# A nanobody meets a bacterial YbaK domain protein

The starting design is a 116-residue nanobody that sets all three of its CDR loops against a bacterial YbaK/aminoacyl-tRNA synthetase-associated domain-containing protein. All structures and binding effects here are computed predictions, not measurements.

Target sequence: MSFESVKAHFKQWNREDDVMEFETLTATVEQAADTIGVIPARIAKTLSFRGEGEKAILIVAAGDAKIDNKKFRHTFGFKARMLTPDEVLEQTGHVIGGVCPFGLKNEMDVYLDVSMKRFETLFPACGSPNSAIELTCDELFQYSFAKGWVDVCKGWEEAGFRETVVVNNDRL

Starting nanobody: QVQLVESGGGLVQPRGSLRLSCAASGFTDDIQVISWYRQAPGKEREMVSTIYLNDGYTNYSDSVKGRFTISRDNAKNTVYLHMNSLKPEDTAVYYCNALTWDLDPWGQGTQVTVSS

Folding the sequences together gives this model.
Amino acid sequence: MSFESVKAHFKQWNREDDVMEFETLTATVEQAADTIGVIPARIAKTLSFRGEGEKAILIVAAGDAKIDNKKFRHTFGFKARMLTPDEVLEQTGHVIGGVCPFGLKNEMDVYLDVSMKRFETLFPACGSPNSAIELTCDELFQYSFAKGWVDVCKGWEEAGFRETVVVNNDRL
Amino acid sequence: QVQLVESGGGLVQPRGSLRLSCAASGFTDDIQVISWYRQAPGKEREMVSTIYLNDGYTNYSDSVKGRFTISRDNAKNTVYLHMNSLKPEDTAVYYCNALTWDLDPWGQGTQVTVSS
């Protein structure tokens, strides 16, 4: 079970109890944002791509970010080609809606997109369509065994809003 | 949000042809991949054909290569599956699936029945 493999993964740092399980779905960015009560940009989505030699790669990015094909090709040297649902399950051990860089079935390269650095914490999925964990960028880097930070997305630079601004307005 | 609607299924004789349509609506600019899958009664769903919308790259399962062709009409936000030389083994519910940056919606399916 991919949720159980994620919990076992976090046991390495005694964080297995910080994995949240919800009664409602978190399978899409919109569902996760609604369920958790944060803006969509703070949902950390995990996108799966073909890598070199049929080995998959994962890119974790902010929920409002979209892959920029030109930046992707410049960074990795090959065209972006998303894995299909069956390939995602086979490569990662996770179903669509629960894909995350934790508790992976197979070794693969994990990259983090700079779109997430806008925020103090992000909410990646935890291997099921109703689970997530709140992590800082440093924690996400550590716990995902990331190879590095990349800049391969578009559409997030114009958003401008930060969740902390909304909270501060309520207090001011 | 993306919605997919399949159409074009029906009853057809062996060696006949059908064209299935997958019409996309909503935020269609976010769609990266359209795939056709099929599921026969009592069997697992299997991939039939895939088209990558950024460059038009296509892929086919071995069971349909040379008989089926996937194509796209950008003006109509519609992907087609052209099925030729149909066999009774092609009888299934056919689904289209889209991959976006955060969603993978499915259509409701369209029945294809190849009579013996």

Residues are numbered sequentially along each chain, not by an antibody scheme. In CDR1, D30 forms a salt bridge with target K66, and Q32 rests on target M82. In CDR2, Y52 and Y57 lie against target R81, while D55 pairs with target K79 and R81. CDR3 places W101 in a largely hydrophobic patch that includes target M82, and its neighbors reach target T28, V29, P85 and I96.

Each trial mutates the parent, meaning the best design so far.

## CDR2, CDR3 and the surface around target M82

The first trial sets N54D+W101F against the parent, and the variant is predicted to bind more weakly. In the parent, N54 grazes target N69 and A80, while W101 contacts target L47, F49, K66, I67 and M82. The variant has no reliable pose, and the two mutations' effects cannot be separated.

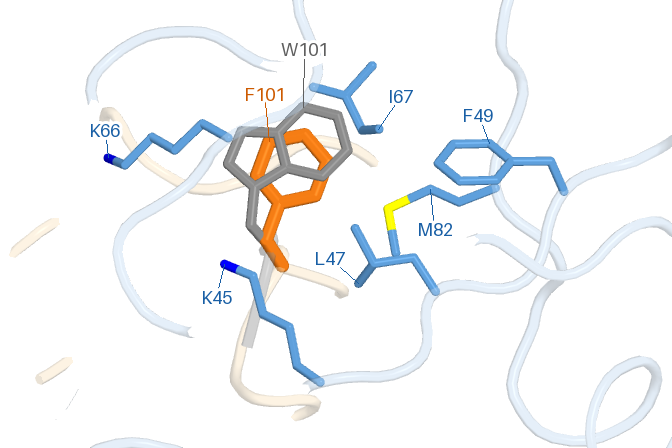
W101F beside target L47, F49, K66, I67 and M82, with the old side chain gray, the new one orange and target residues blue. Throughout, dashed lines are the polar contacts of just the one model drawn; the description keeps to bonds found in a majority of the models.

Y52I likely disfavors complex formation. The tyrosine leans on target R81 and hydrogen-bonds to the backbone of target M82. Isoleucine has neither a flat ring nor a hydroxyl, a plausible cause, though the variant's placement is uncertain.

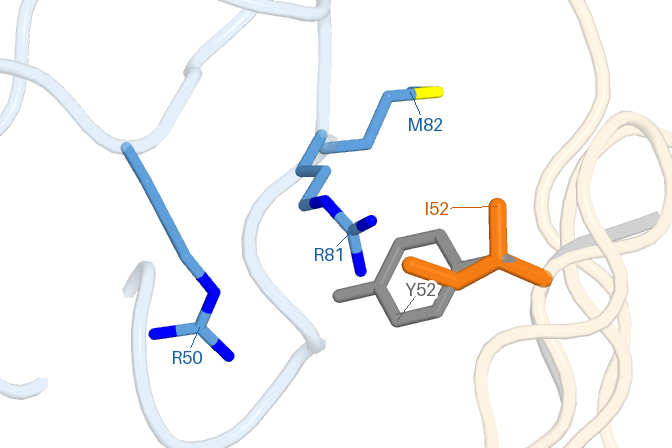
Y52I laid onto the parent's pose, with target R50, R81 and M82.

L99Y+W101Y, compared with the parent, is predicted to reduce affinity. L99 sits against target M82 and P85, and W101 also touches that methionine. Two tyrosines may bring the wrong shape or too much polarity to this greasy surface, but no dependable pose confirms it.

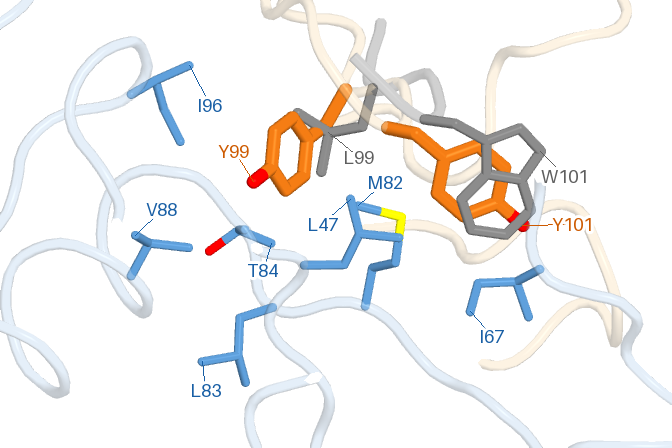
L99Y+W101Y near target L47, I67, M82 and I96.

Against the parent, W101V likely loses on binding. The variant cannot be placed with confidence, and valine is probably too short to span the target patch that tryptophan covers, from L47 to M82.

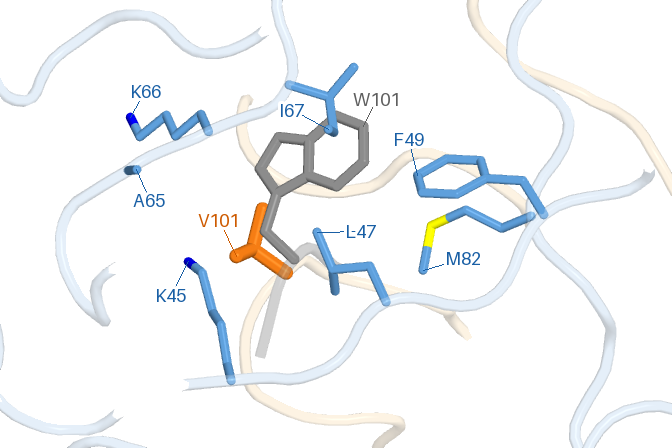
W101V overlaid on the parent's pose, with target L47, F49, K66, I67 and M82.

As for N97T, it weakens predicted affinity. N97 only brushes target P85 and the variant's pose is unresolved, so contacts do not explain this result.

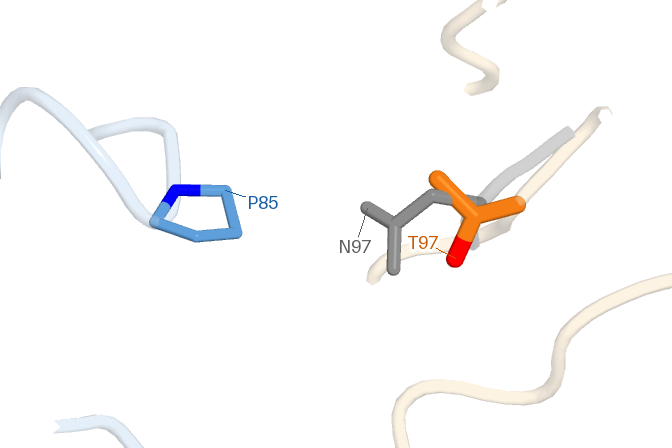
N97T beside target P85.

The interface made by L103G is likely worse than the parent's. Glycine removes the side chain that rests on target T28 and may also loosen CDR3. Without a trustworthy pose, both explanations stay open.

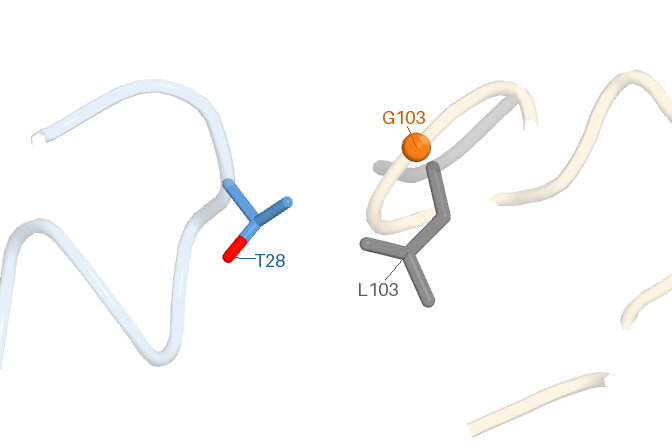
L103G laid onto the parent's pose, with target T28.

Next is Y52R+D55G versus the parent: the variant is expected to bind more weakly. It gives up the ring against target R81 and the acid that pairs with target K79 and R81. Adding arginine beside those positive charges could cause repulsion, although no clear pose emerges and neither mutation is tested alone.

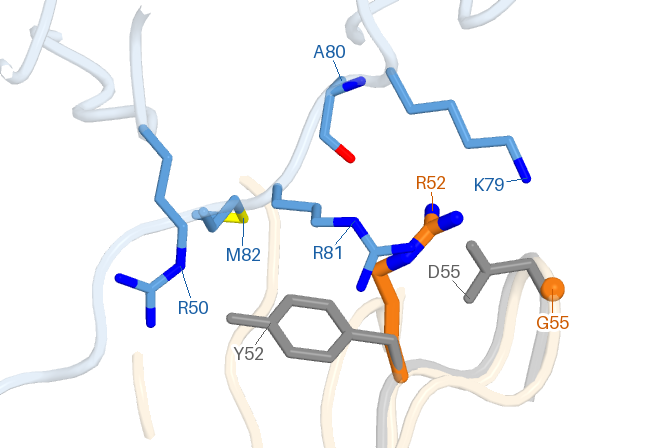
Y52R+D55G overlaid on the parent's pose, with target R50, K79, R81 and M82.

## The contacts at target N69 and I96

N54E+D104Y likely favors complex formation, and this variant becomes the parent. E54 grazes target N69, much as asparagine does, but loses the faint touch on target A80. Y104 keeps aspartate's contact with target I96. An aromatic ring plausibly suits that hydrophobic partner better than a charge does, but the gain belongs to the pair.

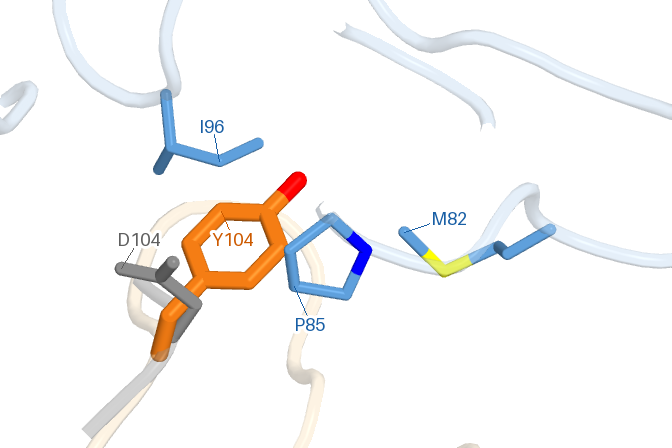
D104Y with target M82, P85 and I96.

## The middle of CDR3

W101F, compared with the new parent, is predicted to leave affinity about the same. Both rings contact target K66, I67 and M82, with tryptophan also reaching target F49 and phenylalanine reaching target L47 instead. It looks like an even trade, and the parent keeps W101.

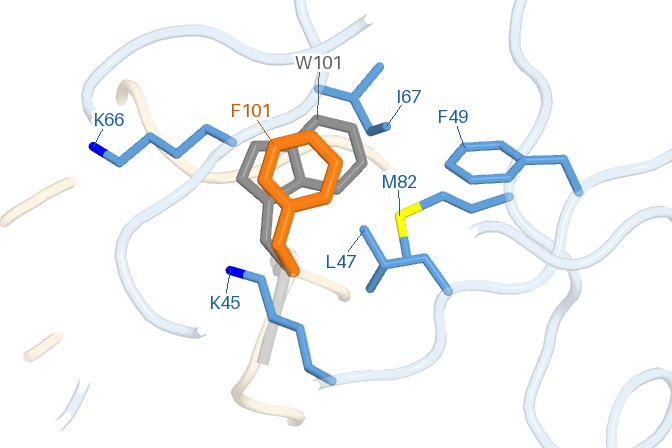
W101F among target L47, F49, K66, I67 and M82.

Against the parent, L99V likely wins on binding by a wide margin, and it is carried forward. Here leucine touches target P85, whereas valine settles on target M82. Elsewhere, binder N97 now presses on target P85 and framework Y37 hydrogen-bonds to target D86. Binder Y52 switches its hydrogen bond from the target's M82 backbone to its R50, and W101 leaves target F49. The smaller side chain seems to let the whole nanobody seat itself differently.

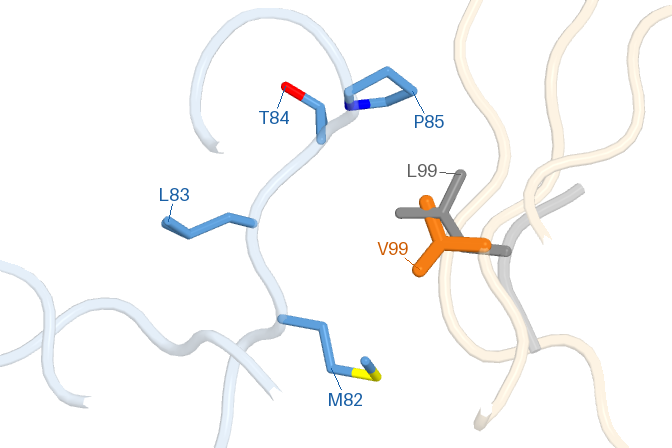
L99V beside target M82, L83, T84 and P85.

## The salt bridges of CDR1 and CDR2

With D30L+D55E, predicted affinity falls sharply. In the parent, D30 pairs with target K66, and D55 with target K79 and R81. Leucine cannot form a salt bridge, while glutamate keeps the charge but extends it by one carbon. Either could hurt, and the variant offers no reliable pose to inspect.

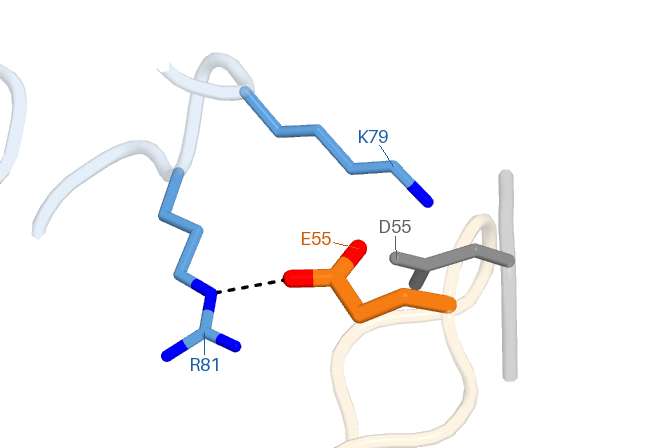
D55E with target K79 and R81.

## Along CDR3 and across to CDR1

The interface made by Y104L is likely far worse than the parent's. Tyrosine now spans target P85 and I96, but leucine reaches only the isoleucine. Binder Y52 regains its hydrogen bond to the target M82 backbone without rescuing the design. The breadth of the ring appears to matter here, beyond simple hydrophobicity.

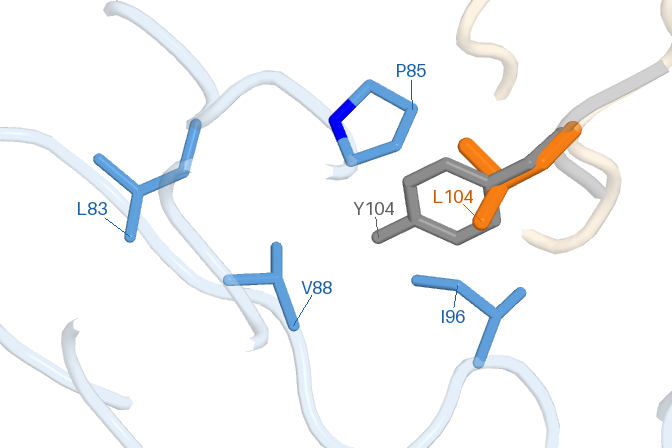
Y104L with target L83, P85, V88 and I96.

Now W101F versus a parent that carries V99: the variant is predicted to bind more tightly, and it becomes the parent. Phenylalanine keeps the contacts with target K66, I67 and M82, and its backbone gains a hydrogen bond to target K45. The same swap ties in the earlier background. Perhaps, with the target F49 contact already gone, the larger ring has less to offer.

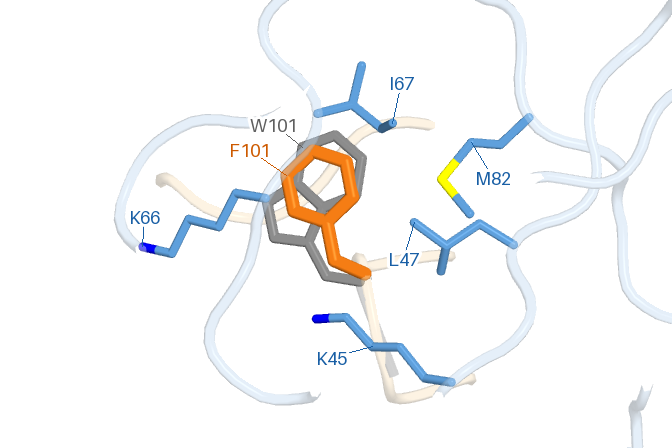
W101F with target K45, L47, K66, I67 and M82.

D102I likely disfavors complex formation, and strongly. D102 nestles against target T28 and V29 and hydrogen-bonds to the backbone of that valine. Isoleucine only skims target V29, and the bond from F101 to target K45 disappears, while Y52 recovers its bond to target M82. A small polar side chain probably anchors this stretch of the loop.

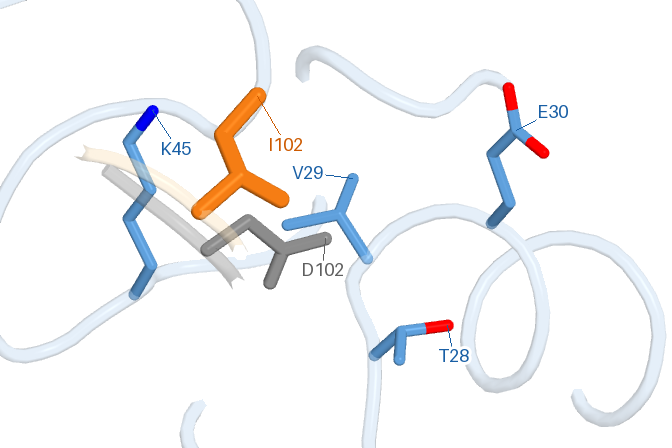
D102I with target T28, V29, E30 and K45.

D30Y+F101I, compared with the parent, is predicted to reduce affinity greatly. It removes both the acid that pairs with target K66 and the ring that lies against target K66, I67 and M82. The variant's pose is uncertain, so either loss, or both, could be responsible.

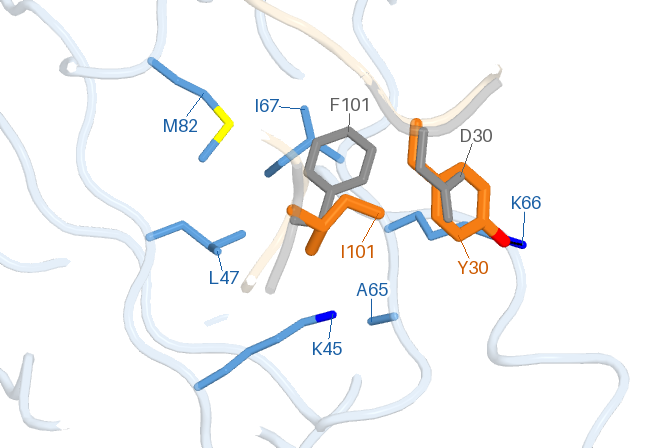
D30Y+F101I near target K45, K66, I67 and M82.

Against the parent, V33S likely ties on binding, so V33 stays. Valine touches target M82, while serine makes no lasting target contact. Binder F101 loses its hydrogen bond to target K45 as Y52 gains one to the target M82 backbone. These changes may offset each other, or each may count for little.

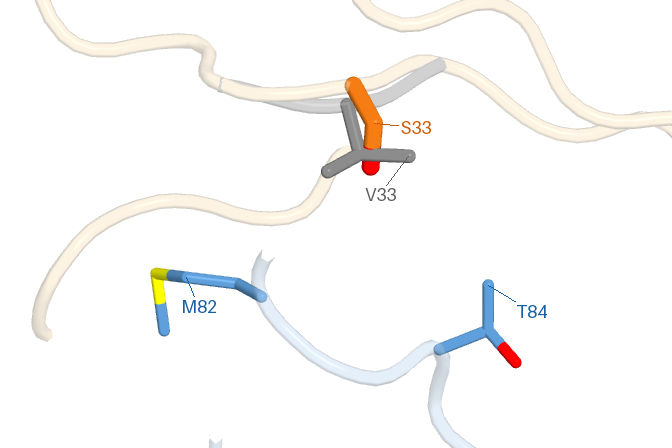
V33S beside target M82 and T84.

## The whole interface

The best design overall carries N54E+L99V+W101F+D104Y. It is predicted to bind far better than the starting nanobody, with a confidently modelled interface.

Final nanobody: QVQLVESGGGLVQPRGSLRLSCAASGFTDDIQVISWYRQAPGKEREMVSTIYLEDGYTNYSDSVKGRFTISRDNAKNTVYLHMNSLKPEDTAVYYCNAVTFDLYPWGQGTQVTVSS

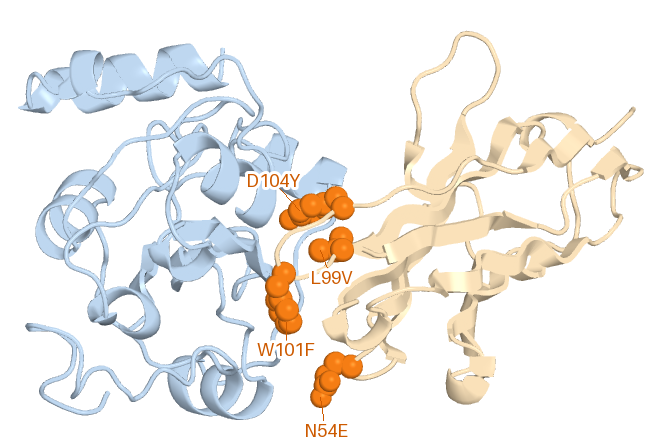
The final complex, with the target pale blue, the nanobody pale orange and side chains that differ from the start shown as orange spheres.

The predictions favor a binder that surrounds target M82 with well-fitted side chains, here Q32, V33, V99 and F101. Compact valine at binder position 99 gives the clearest gain, while position 33 tolerates serine. Position 101 appears to want a hydrophobic aromatic ring, with phenylalanine preferred once V99 is present. At position 104, tyrosine covers target P85, V88 and I96, and binder N97 and W106 also rest on that proline.

Around this core, the favored design matches the target's polar groups. Binder D30 and D55 face target K66, K79 and R81, though the evidence for both acids comes from paired mutations. Binder D102 holds the backbone of target V29, and Y52 offers a ring to target R81 and a hydrogen bond to target R50. Binder Y37 and E54 add hydrogen bonds to target D86 and N69, respectively.

The predictions argue against replacing the binder's rings at 52, 101 or 104 with branched aliphatic side chains, removing its acids at 30, 55 or 102, or making the swaps N97T and L103G. They also favor retesting a neutral mutation after its neighbors change.